Researcher: The target is a putative outer membrane protein from Shewanella, and the sequence here may be only one domain of it. The binder is a nanobody of 126 residues. Both chains are numbered sequentially from their first residue.
Target sequence: MKKLSIVALAVLSLTASAYASAETDRVGAYVGGQIGAFSADVEGDSESGQSYGAYGGYNFNEWFGLEGTIYLTNDFVDNEYASVNAASFSVAPKFTLVLNDTFSLYGKIGLASVAVVTDTFIRDVDYQGFGLTVGAGVNAAVTDKLNIRLGYDFTSAELDSDDFGAQDIDMDLSNVTLGMHYQF
Starting binder, the first baseline: QVQLVESGGGSVQAGGSLRLSCAASGNVSSIAGMGWFRQAPGKEREGVAALNTENGSTYYADSVKGRFTVSLDNAKNTVYLQMNSLKPEDTALYYCAADLSPSYRRNIFDAGDYYWGQGTQVTVSA

Modelled complex:
């Protein structure tokens, strides 16, 4: 099973590197891009798609920073008469545990603004709202300035529409991301 | 539930006019938009005209713009399609469709899941 072998090698690489000493300097600003596997859940129904976005922030010290993230999705619902896509913008405090010169773990918790666009022949319905977002992941410093990371973000949002009579909907957004950023 | 009944189809010579009607019944308060679609033999069903019943906005496919007019009679819950300057290319089975308000759909992922009428035939001879 090729996928299991790759995951096992990745896990072994991470554990072997955890004992390396010395700190990497991650203080300061950073900016990068990400792609991801996206999933949205409404009332137990879910749809999956792809996401792409950007993130950046400022690490005030080795363990604490502030990060902003924006991502867009493909049309993760796309049928003969309609398409649905989403966008998210979030700001989150980020907490980092440095493991060695290469690897660190991070967690973040913050607020997200979420928009969902439904585009149909008869009419469009847009939803907007806010939610709580949490995230966690693993960062690898490939060079002194270049970082790659694997992350998971979860957002629970309440969305409403300006449509007359529309009810608020509760939507859970999941995003498994692969990112790359430059540390200034 | 919403039920739609089309009427007004028939045969006409090129350059003529027809007026289609679509009467909605049942839970009509759940309707947020209504539209007309058509399907010619061997072709996919295509959108022709639409009306947002909440704000009155209309949309027309390029092939019918300037010739067709969609309108709504709120008192009768009936949408009309006035078809002028008909061409043989307009020959098709015309369907009425209703779009429900989001609060009456199961969830956001059901976008584009319209209620459909049975269709009414329009035939335009050269």
């Amino acid at each position: 099973m090729k996928k299991l072998s790759i995951v096992a090698l990745a896990v072994l690489s991470l554990t072997a590197s955890a004992y390396a000493s010395a700190e990497t300097d991650r203080v300061g600003a950073y900016v990068g891009g990400q792609i991801g596997a996206f999933s949205a859940d409404v009332e137990g129904d879910s749809e999956s798609g792809q996401s792409y976005g950007a993130y950046g922030g400022y690490n005030f010290n080795e363990w604490f920073g502030l990060e902003g993230t924006i991502y867009l999705t493909n049309d993760f619902v796309d049928n003969e008469y309609a398409s649905v896509n989403a966008a998210s913008f979030s700001v989150a405090p980020k907490f980092t545990l440095v493991l060695n010169d290469t690897f660190s773990l991070y967690g973040k918790i913050g607020l997200a603004s979420v928009a969902v666009v439904t585009d149909t022949f008869i009419r469009d319905v847009d939803y907007q709202g806010f939610g709580l977002t949490v995230g966690a992941g693993v960062n690898a410093a490939v060079t002194d300035k270049l970082n790659i990371r694997l992350g998971y973000d979860f957002t629970s949002a309440e969305l409403d529409s300006d449509d007359f009579g529309a009810q608020d909907i509760d939507m859970d957004l999941s995003n498994v991301t692969l990112g790359m950023h430059y540390q200034f | 539930q919403v039920q739609l009944v089309e009427s007004g189809g028939g045969s006409v010579q090129a350059g003529g006019s027809l007026r289609l009607s679509c009467a909605a019944s049942g839970n009509v308060s759940s309707i947020a938009g209504m539209g007309w679609f058509r399907q010619a033999p061997g072709k996919e069903r295509e959108g022709v005209a639409a009306l947002n019943t909440e704000n009155g906005s209309t949309y027309y496919a390029d092939s019918v713009k300037g010739r067709f007019t969609v309108s709504l009679d709120n008192a009768k819950n009936t949408v009309y399609l006035q078809m002028n300057s008909l061409k043989p290319e307009d020959t098709a089975l015309y369907y009425c469709a209703a779009d429900l308000s989001p609060s009456y759909r199961r969830n956001i992922f059901d976008a584009g899941d319209y209620y459909w009428g049975q269709g009414t035939q329009v035939t335009v001879s050269a």
Which part of the target does the binder cover?

Modeller: A patch of strands and loops. The strands offer nonpolar residues (A40, V42, V77, V116, I169), acidic D45 and E47, and basic R123. The loops add Y81, F121, I122 and F164. The nanobody's CDR3 does most of the work: binder F109 lies against the strands from A40 to V77, I108 sits beside V116 and I169, and D99 forms a salt bridge with target R123. Every structure and every verdict on binding here is computed from modelled complexes, not measured.

Researcher: The first variant is E54M + R105Y + R106K, one substitution in CDR2 and two in CDR3. What does it do?

Modeller: The calculation rates it level with the baseline, which stays. Binder E54 touches target F164 but sits near D163, a like charge; M54 keeps F164 and drops the charge. R105 is close to target R123, again like charges, and Y105 makes only light contact with R123 and Y127. K106 brushes E43, where R106 has no lasting contact. Easing two repulsions might be expected to help, yet the contacts don't show why nothing changes.

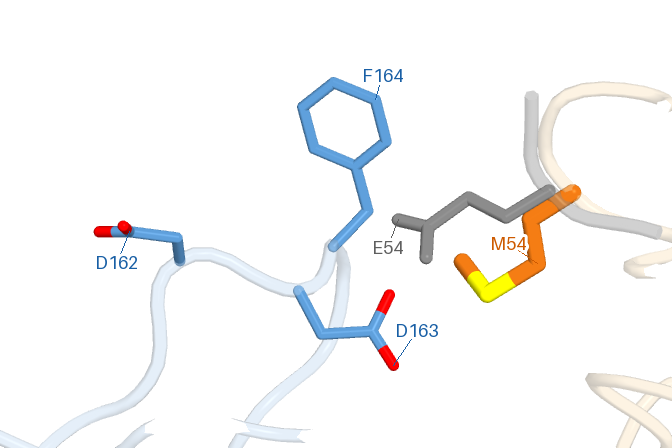
E54M in close-up near target D162, D163 and F164, with the old side chain gray, the new one orange and the target's residues blue. Throughout, dashed lines are the polar contacts of just the one model drawn; the text follows the consensus of the predictions, so the two can differ.

Researcher: Next, A32G + S103R + R105Q + F109L, with A32 in CDR1 and the rest in CDR3.

Modeller: This variant is favored by the calculation and becomes the baseline. L109 stays among target A40, V42, D45, S46, E47 and F76, adding D41 but giving up V77 and M171. Q105 removes the positive charge near R123, R103 trades a hydrogen bond to the backbone of G165 for light loop contacts, and G32 touches R123 less than A32 does. Elsewhere, binder P102 now packs against R123. Leucine is still nonpolar, which probably suits this patch, but the four substitutions can't be credited separately.

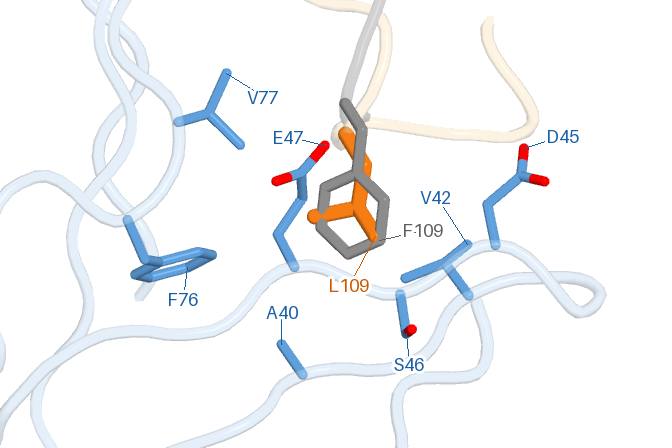
F109L beside target A40, V42, D45, S46, E47, F76 and V77.

Researcher: Position 109 again, alone this time: L109Q. The side chain is similar in size, but polar.

Modeller: It is strongly disfavored by the calculation, so L109 stays. Leucine has a broad nonpolar contact with the target from A40 to F76; with Q109, the model can't place the residue with any confidence. A likely reason is that glutamine's polar end is costly to bury against residues such as A40 and V42.

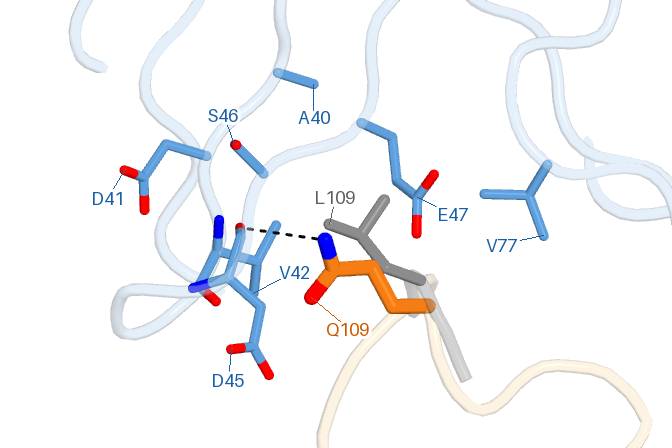
L109Q beside target A40, D41, V42, D45, S46, E47 and V77.

Researcher: Now three in CDR3: R106L + G112F + Y114M.

Modeller: By the model, this one is less likely to bind, and the baseline holds. R106 gives up its hydrogen bond to target Q167, and L106 only packs there. F112 adds bulk but touches just N79, where G112 also brushes Y81, A82 and T120. M114 keeps Y81 and loses I122. Binder Y59 also comes away from F121. The loss belongs to the group, since nothing here separates the three.

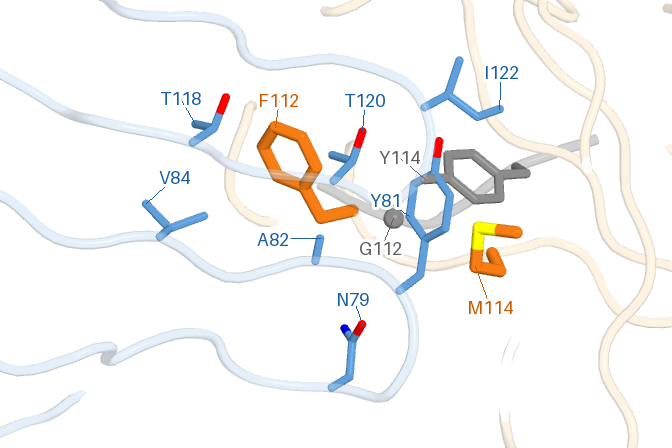
Y114M and G112F near target N79, Y81, A82, V84, T118, T120 and I122.

Researcher: Q105R restores the arginine of the starting design, on its own. What happens?

Modeller: No real change is predicted, and Q105 remains in the baseline. Both side chains touch target Q167 and I169 only lightly, and R105 adds a brush with Y127. Around them, binder D99 loses its salt bridge with R123 while E54 gains one. Position 105 probably sits too loosely against the target for its side chain to matter much.

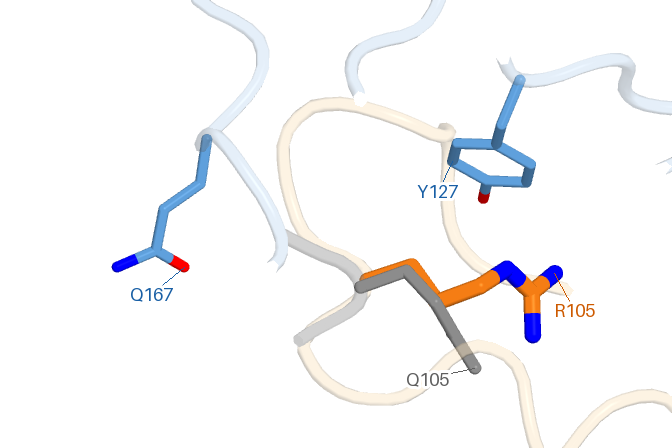
Q105R near target Y127 and Q167.

Researcher: And Y114N, a single substitution late in CDR3?

Modeller: The prediction drops sharply, so Y114 is kept. The tyrosine lies against target Y81 and I122. Once asparagine replaces it, the model has no reliable placement for the residue. Asparagine is small and polar, so it probably can't replace the aromatic surface that covers these two neighbours.

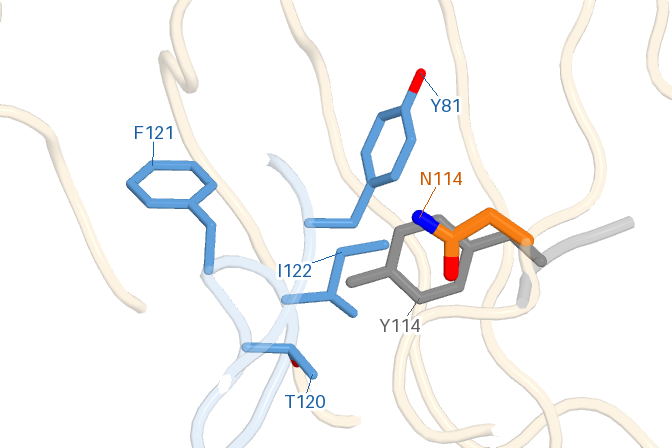
Y114N beside target Y81, T120, F121 and I122.

Researcher: Then M34V + E54D + D99E, one substitution in each CDR. Two of them only change the length of an acidic side chain.

Modeller: This variant is more likely to bind, by the model, and is the new baseline. D54 forms a salt bridge with target R123 and packs against F164, where E54 is merely near D163. E99 exchanges the salt bridge of D99 for packing against R123, and adds a hydrogen bond and packing at T120. V34 touches I122 as lightly as M34 does. Acids around R123 make sense by charge, though the gain belongs to all three together.

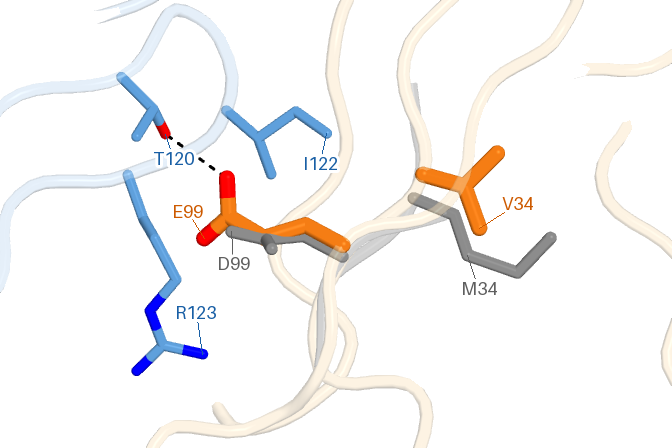
D99E and M34V near target T120, I122 and R123.

Researcher: P102A trims one CDR3 side chain. How does it fare?

Modeller: It is disfavored by the calculation, and P102 stays. The proline packs against target R123, V125 and F164, while A102 reaches only A166. The backbone hydrogen bond to Q167 survives, so the difference probably lies in the side chain: alanine is smaller and covers less of the target. Binder D54 also loses its packing on F164.

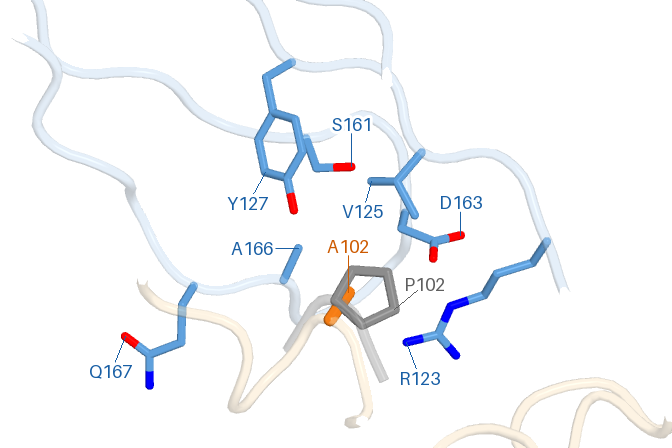
P102A near target R123, V125, Y127, S161, D163, A166 and Q167.

Researcher: Next is G33P + Y59D + L109H, spread over CDR1, CDR2 and CDR3.

Modeller: Predicted binding falls a long way, and the baseline is unchanged. In the baseline, G33 just touches target I122, Y59 packs against F121, and L109 covers A40 to E47. None of the three replacements has a trustworthy position in the model. D59 and H109 both put polar groups where nonpolar contact was, a plausible cause, but the group can't be split.

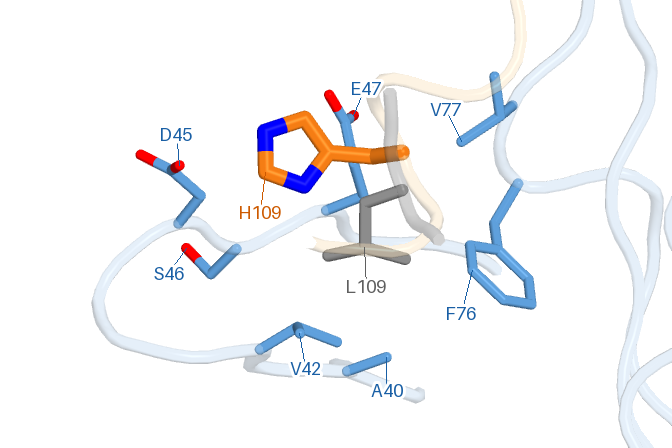
L109H beside target A40, V42, D45, S46, E47, F76 and V77.

Researcher: D110H is a single substitution in CDR3, close to the acidic D45 of the target.

Modeller: It is favored by the calculation and joins the baseline. Binder D110 faces target D45 as a like charge; H110 forms a hydrogen bond with D45 instead. Replacing a repulsion with an attraction is the likely reason. Nearby, E99 regains a salt bridge with R123, and R106 bonds to the backbone of D168.

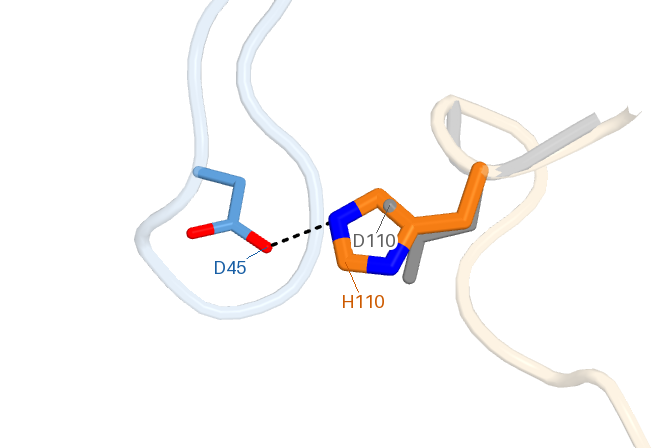
D110H beside target D45.

Researcher: In CDR1, G32S adds a small hydroxyl side chain next to target R123.

Modeller: The variant is less likely to bind, by the model, so G32 remains. On paper, S32 looks like a gain: the backbone hydrogen bond to R123 stays, and the side chain adds another. Binder P102, however, moves its packing from R123 to V125. These contacts don't really account for the drop.

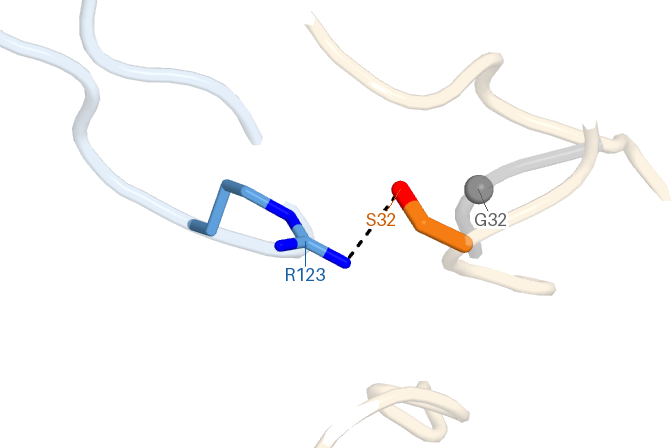
G32S beside target R123.

Researcher: Four at once now: D54E + S101A + P102L + L109K.

Modeller: This is heavily disfavored by the calculation, and the baseline stands. E54 keeps the salt bridge with target R123 but loses F164. L102 also leaves F164 and picks up V125, while A101 makes only slight contact. K109 stays near the acidic D45 and E47 but gives up A40, V42 and S46. Opposite charges evidently don't rescue the variant, perhaps because lysine is a poor match for the nonpolar part of the patch. The blame is still shared.

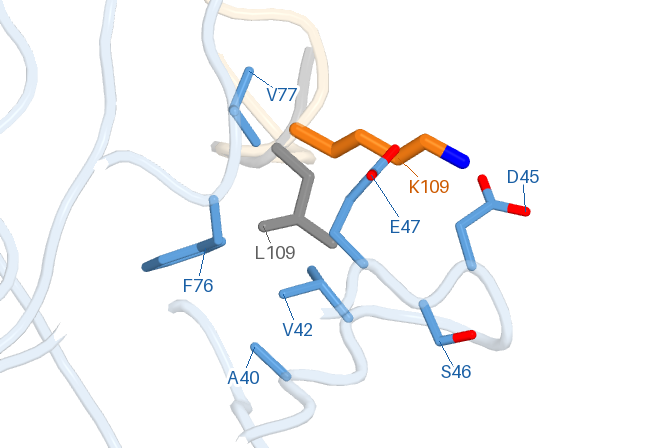
L109K beside target A40, V42, D45, S46, E47, F76 and V77.

Researcher: G33D places an acid in CDR1, near target R123, with nothing else changed.

Modeller: Predicted binding is far worse, and G33 stays. D33 does form a salt bridge with R123 and packs against I122. Meanwhile, binder G32 loses its backbone hydrogen bond to R123, and E99 loses T120 altogether. Glycine has no side chain, so any replacement probably crowds its neighbours here.

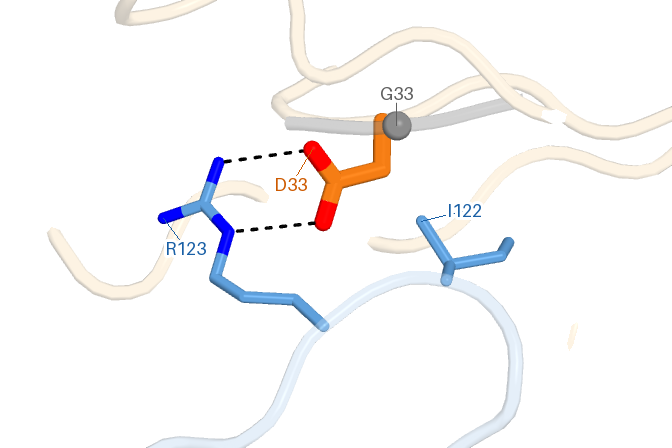
G33D near target I122 and R123.

Researcher: What about G35V + A50E + N52Y + Y114M, which touches CDR1, CDR2 and CDR3?

Modeller: The model marks it down severely, and the baseline is kept. The whole pose shifts. E50 gains a salt bridge with target R123 but gives up A50's packing on F121 and I122. Y52 keeps the hydrogen bond to R123, V35 is as marginal as G35, and M114 loses all lasting contact. Trading nonpolar cover for charge may be part of the problem, but no single substitution can be singled out.

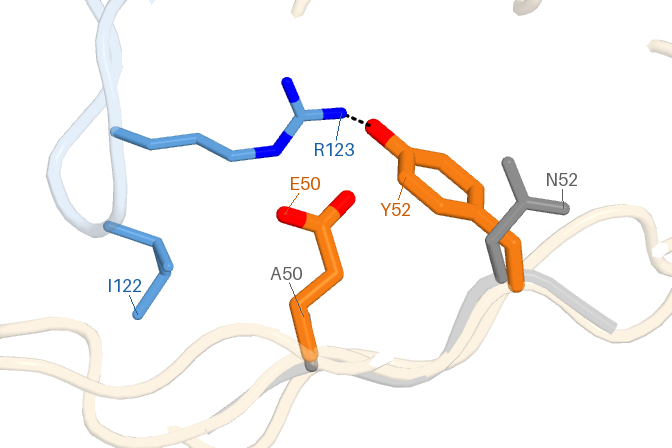
N52Y and A50E near target I122 and R123, with the old binder laid onto the new pose.

Researcher: G33R + L51K + P102V brings two positive charges and a different nonpolar residue at 102.

Modeller: It is far less likely to bind, by the model, so nothing carries over. G33 and L51 touch the target only lightly, while P102 packs against R123 and F164. All three new residues lack a dependable placement. Positive charges near target R123 would be expected to repel it, though the variant doesn't show which substitution does the harm.

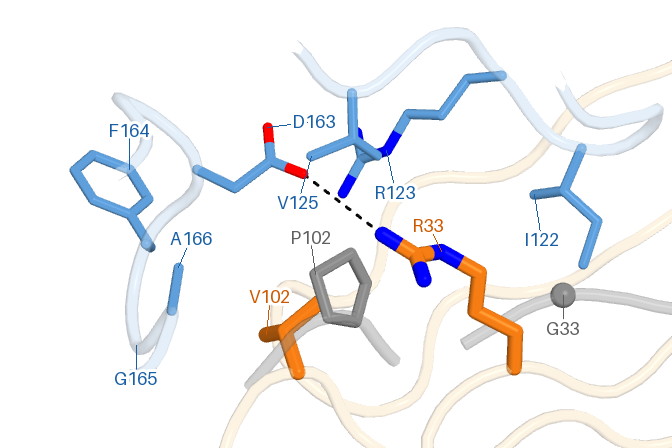
P102V and G33R near target I122, R123, V125, D163, F164, G165 and A166.

Researcher: Last, G33H + P102G + R103Q + N107S.

Modeller: This too is strongly disfavored by the calculation, and the baseline remains. H33 packs against target I122 and R123, but G102 and Q103 have no steady contact. S107 only grazes V42 and D45, where N107 hydrogen-bonds to both. Binder N52 and D54 also let go of R123. Smaller side chains at 102 and 107 probably leave less to hold on with, though the four effects are mixed.

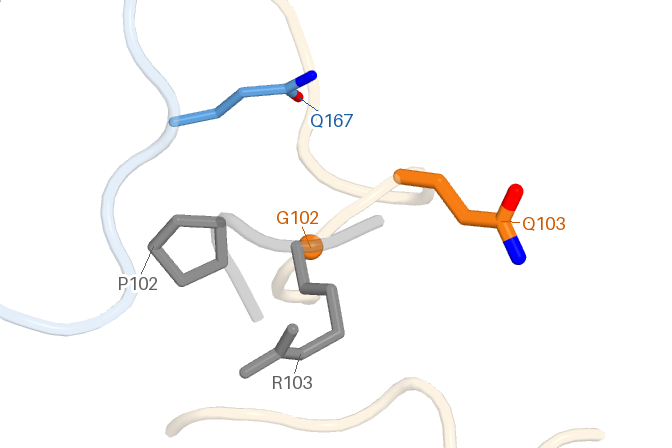
P102G and R103Q near target Q167, with the old binder laid onto the new pose.

Researcher: So which design is the overall best?

Modeller: The baseline set by D110H. It differs from the start by A32G, M34V, E54D, D99E, S103R, R105Q, F109L and D110H, and its predicted binding is far better than the start's.
Final binder: QVQLVESGGGSVQAGGSLRLSCAASGNVSSIGGVGWFRQAPGKEREGVAALNTDNGSTYYADSVKGRFTVSLDNAKNTVYLQMNSLKPEDTALYYCAAELSPRYQRNILHAGDYYWGQGTQVTVSA

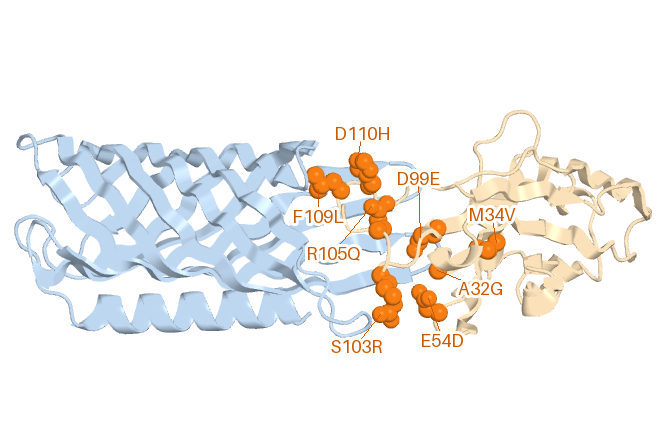
The whole final complex, with the target pale blue, the binder pale orange and the side chains that differ from the start shown as orange spheres.

Researcher: What does this target want from a binder?

Modeller: The predictions favor a nonpolar side chain at 109, against target A40, V42 and their neighbours. Leucine and phenylalanine both serve, and leucine's edge is not isolated. Glutamine alone fails there, and histidine and lysine sit in failing groups.

At 114 they favor tyrosine, over target Y81 and beside F121. Asparagine fails alone, and methionine appears only in groups that lose. Proline suits 102: alanine alone is worse, and leucine, valine and glycine all occur in losing groups.

Glycine is favored at 33, where aspartate fails even with a salt bridge, and at 32, where serine is worse. Around target R123, acids at 54 and 99 look useful, but their gain came as part of a group. At 110, histidine beside target D45 beats aspartate in a clean comparison. Position 105 is tolerant.

What to avoid is polar or charged groups in the nonpolar patch, side chains at 33, and like charges facing D45. A new salt bridge or hydrogen bond is no guarantee: G33D and G32S each gain one and still score worse in the calculation.